Client: The target is a HicB-like antitoxin domain-containing protein from Bacillota, and the binder is a 66-residue minibinder made of helices. What chemical problem does this site pose?

Consultant: It is a mixed surface. Greasy residues such as Ile34, Leu53, Leu56 and Phe97 want to be covered, but acidic ones, Glu13, Glu32, Glu49 and Glu62, sit among them. A binder has to bury the first group without leaving the second unanswered. These are the chains.

Target sequence: MKIGYYAIFDYNEYDEKEEAYGISISFPDIPECISCARSEEEGLLMAQEALKLNTLTMQVYELPKMTPLKDINLKDNEKAFFISYNTEDIDLSEFTFYDDEGNVIFLQRK

Starting binder: SEEEIELLESFYESLEKRLDEHVEILLKNARSKKFKKKIYEFADKTMDRIFKFYIEELEEILEKEE

Structure prediction before any mutation:
Amino acid sequence: MKIGYYAIFDYNEYDEKEEAYGISISFPDIPECISCARSEEEGLLMAQEALKLNTLTMQVYELPKMTPLKDINLKDNEKAFFISYNTEDIDLSEFTFYDDEGNVIFLQRK
Amino acid sequence: SEEEIELLESFYESLEKRLDEHVEILLKNARSKKFKKKIYEFADKTMDRIFKFYIEELEEILEKEE
């Protein structure tokens, strides 16, 4: 299953000359899910890790609806990136989960 | 079974470790008290969700083995 949400990269405190975490990262659909980075490239990796950590153990019914890019209001020093991962890239256990339609979903472990 | 429990514990420990490592990076590099508060909220809520998952899965395994 693919899990994906837009992340907002805020460059307001970003300075390329400093090796500091000046890019702030947040997810409009998951307010508690945040990160930060020293560069845009690092930020894509940090955002994905934060998303995985926050959402991997969610049931399907707990996953918020994705806000489409057109409905996201970006400020002058902000960019939006679509951050995603596949649950199939993570070892799922034999645990049984149900989707909104009542179909069985397995969470496999290594 | 005991194998299922061991796998579940391994998965839980892996997630806890990855969360701790991520949060440590964030805390070392946070520039403001306001952002540090957000980091603690992220860590607390994420860890609570991971723990709830662990407990719920463990209970299901134990119930099947009774």

Consultant: Everything here is computed, structures and effects on binding alike; no binder we discuss has been made or tested in a laboratory.

Client: Take R49Q first. Arg49, on the binder's second helix, forms salt bridges with the target's Glu32 and Glu62, hydrogen-bonds to the backbone of Asn54 and rests on Met58. What happens with glutamine there?

Consultant: Predicted affinity is higher, so R49Q joins the working design. Gln49 still rests on Met58 and now hydrogen-bonds to the backbone of Thr57. Both salt bridges are gone, so the contacts alone don't explain the gain. Perhaps a neutral side chain gives up its water more cheaply than a charged one.

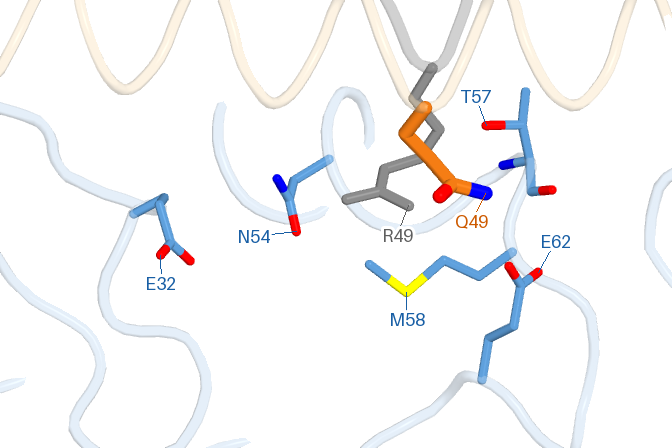
Close-up of R49Q, with the old side chain in gray, the new one in orange and the target's Glu32, Asn54, Thr57, Met58 and Glu62 in blue. Throughout, dashed lines are the polar contacts of just the one model drawn; some don't hold up in repeat predictions, and the text doesn't count them.

Client: Next, H22Q. His22 is on helix 1, against the target's Met46, Glu49 and Leu53.

Consultant: This edit is expected to hurt, and the working design keeps His22. Gln22 still meets Glu49 and Leu53 but loses Met46. A likely reason is that glutamine, polar and without a ring, suits this partly greasy pocket less well.

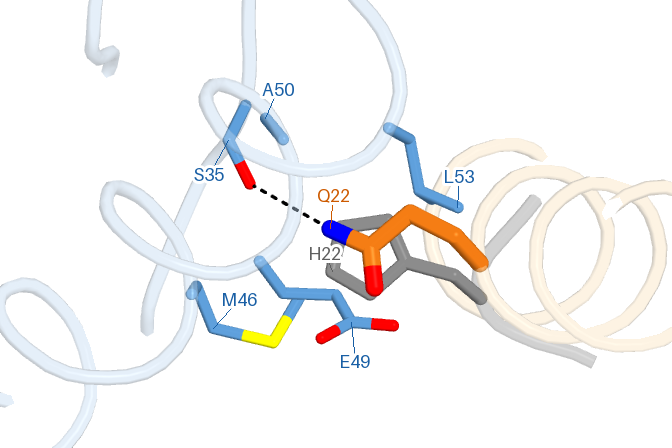
Close-up of H22Q, with the target's Ser35, Met46, Glu49, Ala50 and Leu53.

Client: What about K38R on helix 2? Lys38 only grazes the target's Ile34.

Consultant: The modelled interaction stays about as strong, and the edit is not kept. Arg38 gains a hydrogen bond to the backbone of Pro31, and the binder's Ser10 now touches Phe97. Since both side chains are long and positively charged, the swap may simply change too little.

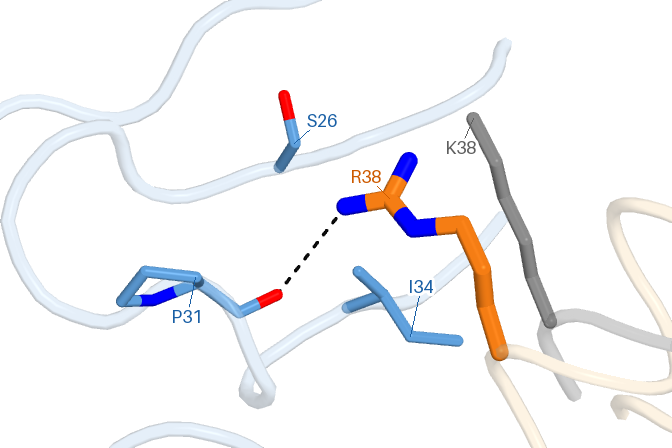
Close-up of K38R, with the target's Ser26, Pro31 and Ile34.

Client: One turn of the helix away is Ile39, which lies on the same Ile34. What does I39A do?

Consultant: It is expected to help, and I39A is carried forward. Ala39 hardly reaches Ile34, so the direct contact shrinks. Elsewhere, Ser10 and Phe11 of the binder now touch the target's Phe97, and Phe11 trades Leu92 for Leu107. One inference is that a smaller side chain relieves crowding and lets the rest of the interface settle.

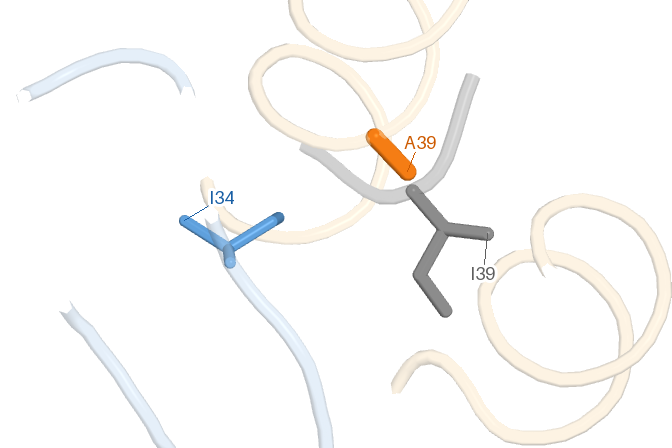
Close-up of I39A, with the target's Ile34.

Client: With Ala39 in place, Lys38 now has fuller contact with Ile34. Does K38R behave differently?

Consultant: No, predicted affinity is essentially unchanged, and Lys38 stays. Arg38 keeps Ile34 and again adds the hydrogen bond to Pro31's backbone, while Phe11 loses its contact with Leu56. Charge is conserved, which fits the flat result.

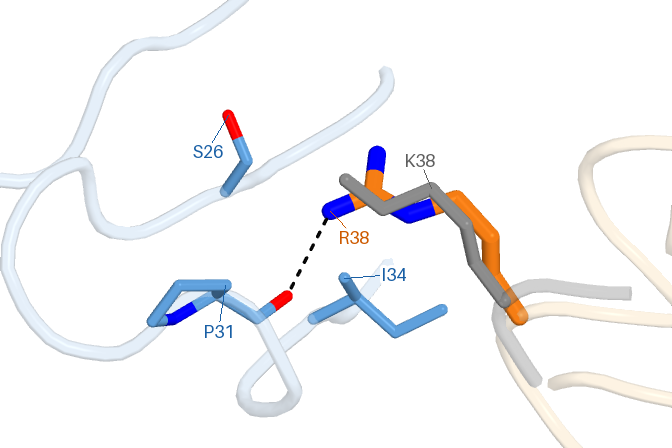
Close-up of K38R, made beside Ala39, with the target's Ser26, Pro31 and Ile34.

Client: Now a triple mutant, E3K + S10A + D44R. Glu3 and Ser10 are on helix 1, Asp44 on helix 2. Only Ser10 has a steady contact, with the target's Phe97.

Consultant: The modelled interaction gets stronger, and all three edits enter the working design. Yet none of the new side chains holds a steady contact: Ala10 lets go of Phe97, and the binder's Arg31 drops a salt bridge with Glu18. The contacts don't explain the gain. Two acidic residues become basic, which may suit a target with many acids, but the three edits can't be separated.

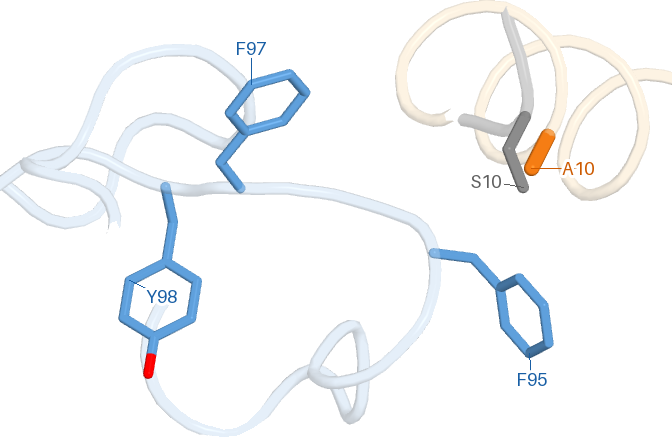
Close-up of S10A, from the mutant E3K + S10A + D44R, with the target's Phe95, Phe97 and Tyr98.

Client: Does K38R look any different in this new background? Lys38 still lies against Ile34.

Consultant: It makes no real difference to predicted affinity, so lysine remains. Arg38 holds Ile34 and hydrogen-bonds to the backbone of Pro31. Leu7 also picks up Ile105 and Thr46 touches Asn54. The like-for-like charge is still the simplest explanation.

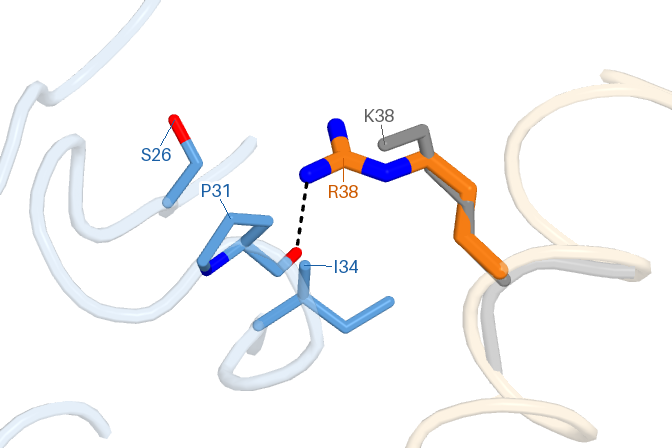
Close-up of K38R, made beside Lys3, Ala10 and Arg44, with the target's Ser26, Pro31 and Ile34.

Client: Another triple: S14N + R31K + K45V. Ser14, on helix 1, has no steady contact. Arg31, in the loop between the helices, forms a salt bridge with the target's Glu13. Lys45, on helix 2, lies along Glu32.

Consultant: The mutant is expected to hurt, and none of it is kept. Asn14 gains Phe95, Lys31 has only light contact with Glu13, Tyr21 and Gly22, and Val45 still touches Glu32. Valine can't offer that glutamate a positive charge, which may matter, but the trio doesn't show which edit is responsible.

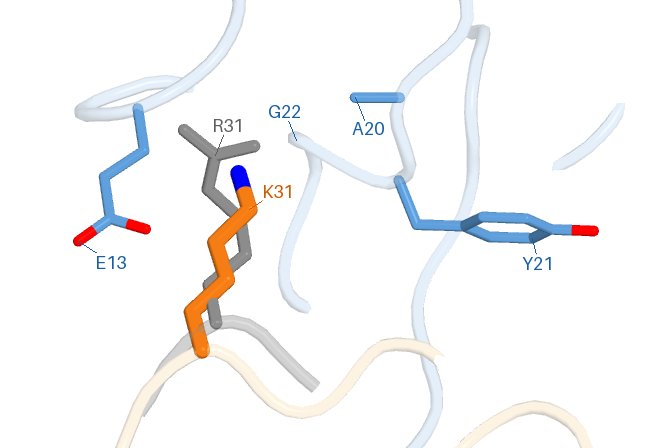
Close-up of R31K, from the mutant S14N + R31K + K45V, with the target's Glu13, Ala20, Tyr21 and Gly22.

Client: Then take R31K by itself, starting again from Arg31 and its salt bridge with Glu13.

Consultant: Alone, it leaves predicted affinity about where it was, and the working design keeps arginine. Lys31 loses the steady salt bridge and brushes Glu13, Ala20, Tyr21 and Gly22, while the binder's Glu6 comes near Asp100, a like charge. Lysine keeps the positive charge near Glu13, probably enough to hold level.

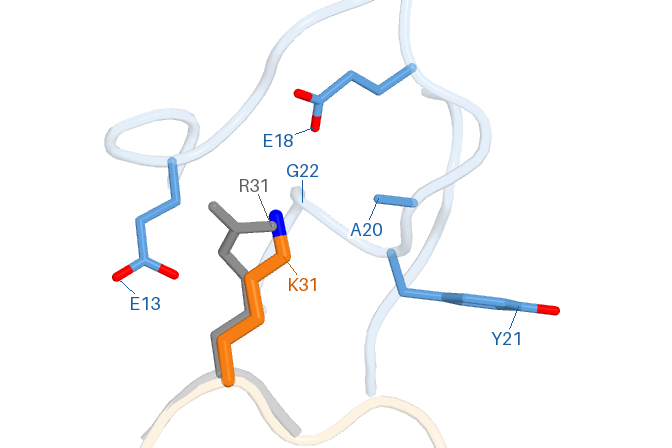
Close-up of R31K as a single edit, with the target's Glu13, Glu18, Ala20, Tyr21 and Gly22.

Client: What about F11V + L19F + E57K? Phe11 covers the target's Leu56 and Leu92, and Leu19 sits on Leu53, both from helix 1. Glu57, on helix 2, has no steady contact.

Consultant: Predicted affinity is far lower, and all three edits are dropped. Val11 shifts to Phe97 and Leu107, losing both leucines. Phe19 has little hold on Leu53, and Lys57 finds no partner. Valine is smaller than phenylalanine and probably covers less greasy surface, though the edits came together and the blame can't be divided.

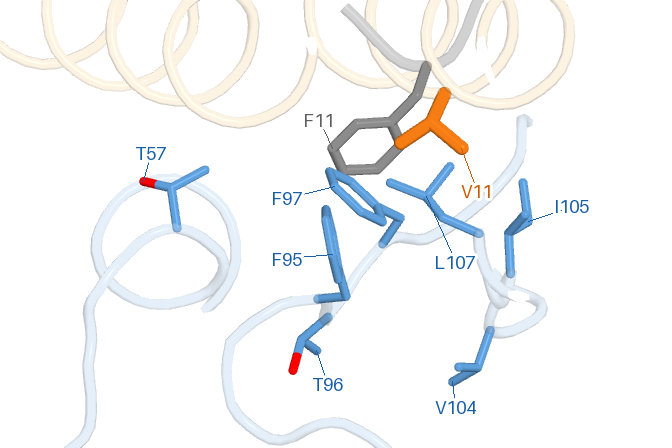
Close-up of F11V, from the mutant F11V + L19F + E57K, with the target's Thr57, Phe95, Thr96, Phe97, Val104, Ile105 and Leu107.

Client: And L26I + R31S + F53W? Leu26, on helix 1, touches Ile34, Ser35 and Cys36. Arg31 pairs with Glu13, and Phe53, on helix 2, meets Thr57.

Consultant: The modelled interaction gets weaker, so the working design stands. Ile26 keeps all three of its neighbors, and Trp53 keeps Thr57 and adds Leu107. Ser31 is left with a faint touch on Glu13. The loss of positive charge there is one plausible cause, but no single edit is isolated.

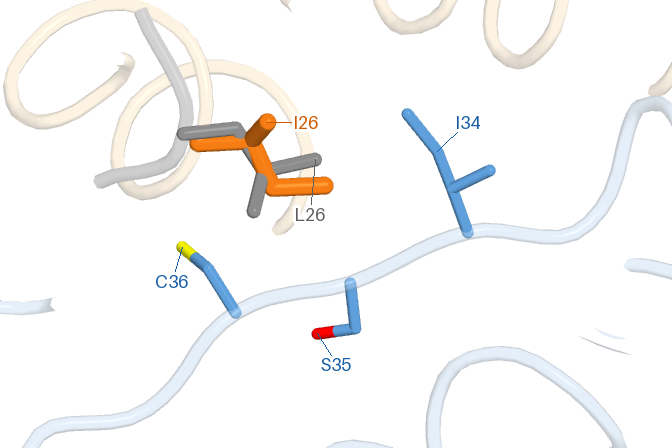
Close-up of L26I, from the mutant L26I + R31S + F53W, with the target's Ile34, Ser35 and Cys36.

Client: Position 31 comes up again in E4D + L8D + R31M. Glu4 and Leu8, on helix 1, have no steady contacts, while Arg31 has its salt bridge with Glu13.

Consultant: This mutant is expected to hurt badly, and it is set aside. The binder shifts on the target. Met31 moves onto Ala20 and Gly22, Asp4 and Asp8 come only loosely near Lys110 and Arg109, and Gln49 loses its hydrogen bond to Thr57. Methionine can't answer Glu13's charge, and Asp8 puts a charge where a greasy residue was. Either could contribute.

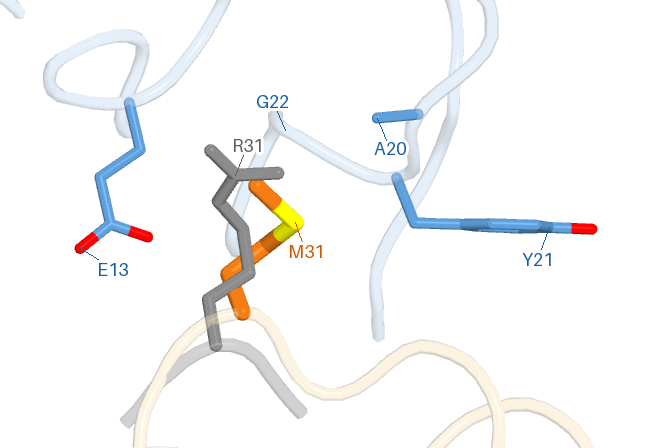
Close-up of R31M, from the mutant E4D + L8D + R31M, with the target's Glu13, Ala20, Tyr21 and Gly22.

Client: Back to His22, in H22N + A39M + E57L. In the working design His22 hydrogen-bonds to Ser35 and touches Met46, Glu49, Ala50 and Leu53. Ala39 just grazes Ile34, and Glu57 touches nothing steadily.

Consultant: Predicted affinity is much lower, and the edits are not adopted. The model doesn't settle on a reliable placement for this mutant, so there are no new contacts worth reading. Asparagine is smaller than histidine and methionine bulkier than alanine; either change might disturb the fit, but that is only an inference.

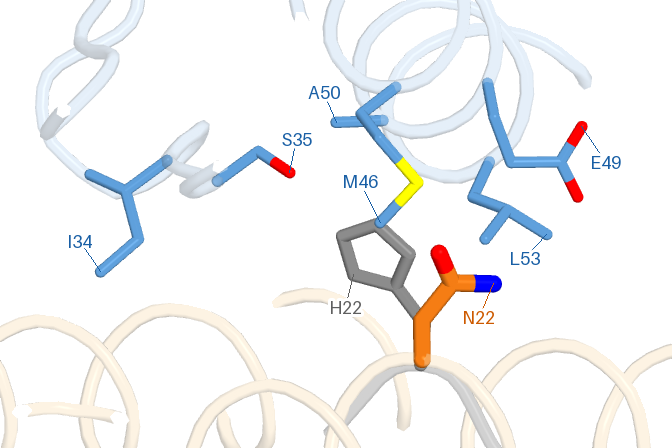
Close-up of H22N, from the mutant H22N + A39M + E57L, with the target's Ile34, Ser35, Met46, Glu49, Ala50 and Leu53.

Client: How does S14N do alone? Ser14 has no steady partner.

Consultant: It comes out level in the predictions, and serine stays. Asn14 again touches Phe95, but a polar side chain against an aromatic ring may offer little. With R31K also level alone, suspicion in the earlier triple falls on K45V, though a combined effect isn't excluded.

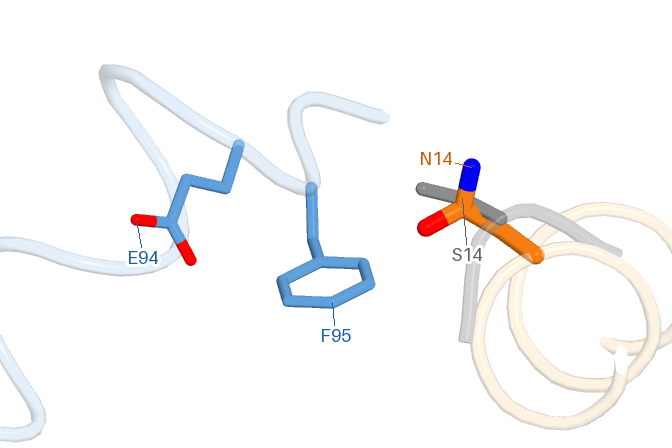
Close-up of S14N as a single edit, with the target's Glu94 and Phe95.

Client: K37R, then, on helix 2. Lys37 has no steady contact with the target.

Consultant: Predicted affinity hardly moves, and the edit isn't taken up. Arg37 has no steady contact either. The charge is the same and nothing is near, so little change is unsurprising.

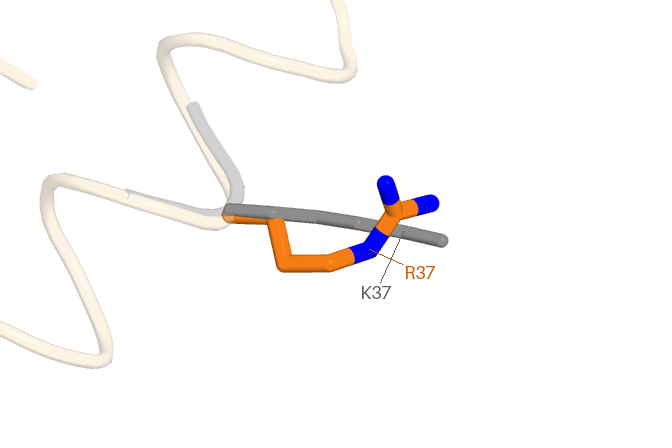
Close-up of K37R, where no target residue is close enough to be drawn.

Client: Consider S14N + R31K + F53Y. Ser14 is free, Arg31 pairs with Glu13, and Phe53 rests on Thr57.

Consultant: The modelled interaction is neither clearly stronger nor weaker, and the working design is unchanged. Asn14 meets Phe95, Lys31 hydrogen-bonds to Glu13's backbone, and Tyr53 keeps Thr57 while adding Leu107. Position 31 keeps its charge and position 53 its aromatic ring, which fits the result.

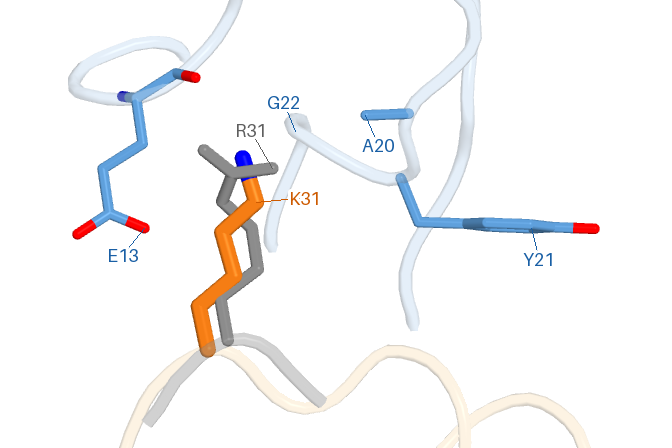
Close-up of R31K, from the mutant S14N + R31K + F53Y, with the target's Glu13, Ala20, Tyr21 and Gly22.

Client: Y40R is a bigger change of character. Tyr40, on helix 2, has no steady contact with the target.

Consultant: Even so, predicted affinity is about the same, and tyrosine remains. Arg40 finds no steady contact. The position seems to lie too far from the target for its chemistry to count for much.

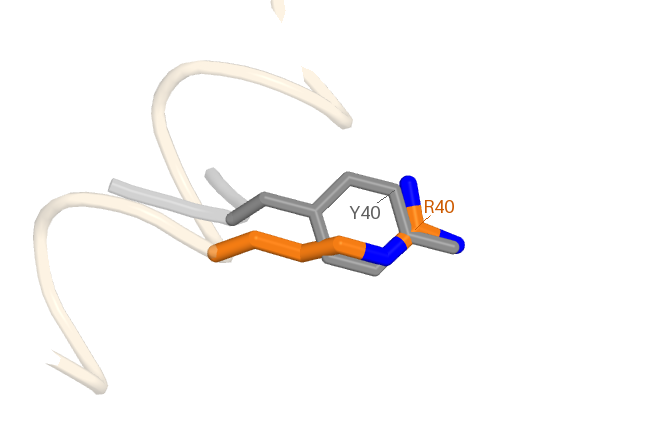
Close-up of Y40R, where no target residue is close enough to be drawn.

Client: And K17S + K38R + E66Q? Lys17, on helix 1, and Glu66, at the tail, have no steady contacts; Lys38 lies on Ile34.

Consultant: No clear change is expected, and the mutant isn't carried forward. Arg38 keeps Ile34 and bonds to Pro31's backbone as before, Thr46 touches Asn54, and Ser17 and Gln66 stay free. Two edits away from the interface and one that conserves charge plausibly add up to little.

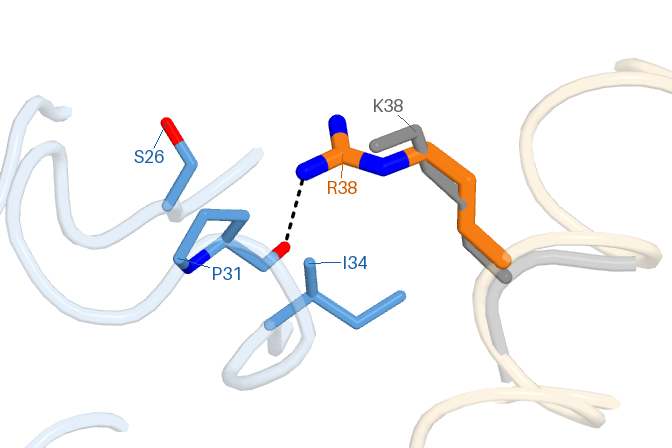
Close-up of K38R, from the mutant K17S + K38R + E66Q, with the target's Ser26, Pro31 and Ile34.

Client: So which design ends up best?

Consultant: The one carrying R49Q, I39A, E3K, S10A and D44R. Its predicted affinity is far higher than the starting binder's, and its modelled interface is confident.

Final binder: SEKEIELLEAFYESLEKRLDEHVEILLKNARSKKFKKKAYEFARKTMDQIFKFYIEELEEILEKEE

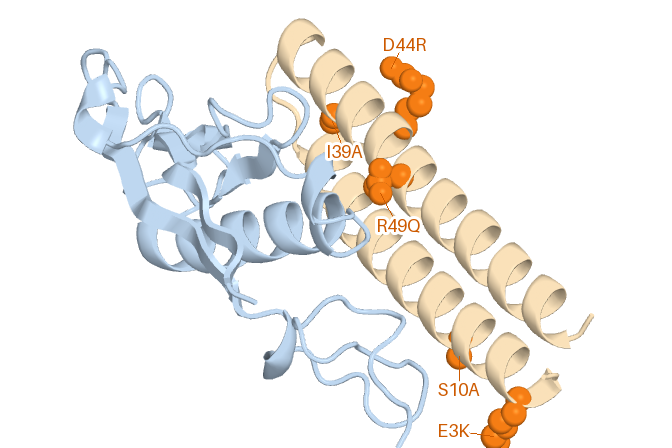
The whole final complex, with the target in pale blue, the binder in pale orange and the side chains that differ from the start as orange spheres.

Client: What does this target want from a binder, then?

Consultant: The predictions favor a greasy core with charge placed around it. On helix 1, Phe11 covers Leu56 and Leu92, Leu19 covers Leu53, and Leu26 covers Ile34, Ser35 and Cys36. Large greasy side chains suit these places, though their replacements were only tried in groups. His22 has firmer support: glutamine alone is predicted to be worse, and asparagine appears only in a mutant that fares far worse.

Client: And helix 2?

Consultant: Keep position 39 small, since alanine is favored over isoleucine. At 49, neutral glutamine is favored over arginine, despite the lost salt bridges. An aromatic residue suits 53: tyrosine is tolerated within a group, while tryptophan appears only in a weaker one. Lys45 beside Glu32 is probably worth keeping, given the indirect case against valine.

Client: Where does positive charge matter most?

Consultant: At position 31, near Glu13. Arginine and lysine come out level, while serine and methionine occur only in losing groups, so avoid dropping the charge there. Position 38 accepts lysine or arginine equally. The gain from E3K + S10A + D44R hints that fewer acids on the binder may help, but it belongs to the trio.

Client: And what should a designer not spend effort on?

Consultant: Positions 14, 37 and 40, where the single edits tried change little. Nor should contacts simply be counted: R49Q gives up salt bridges and I39A gives up greasy contact, yet both are predicted to improve binding.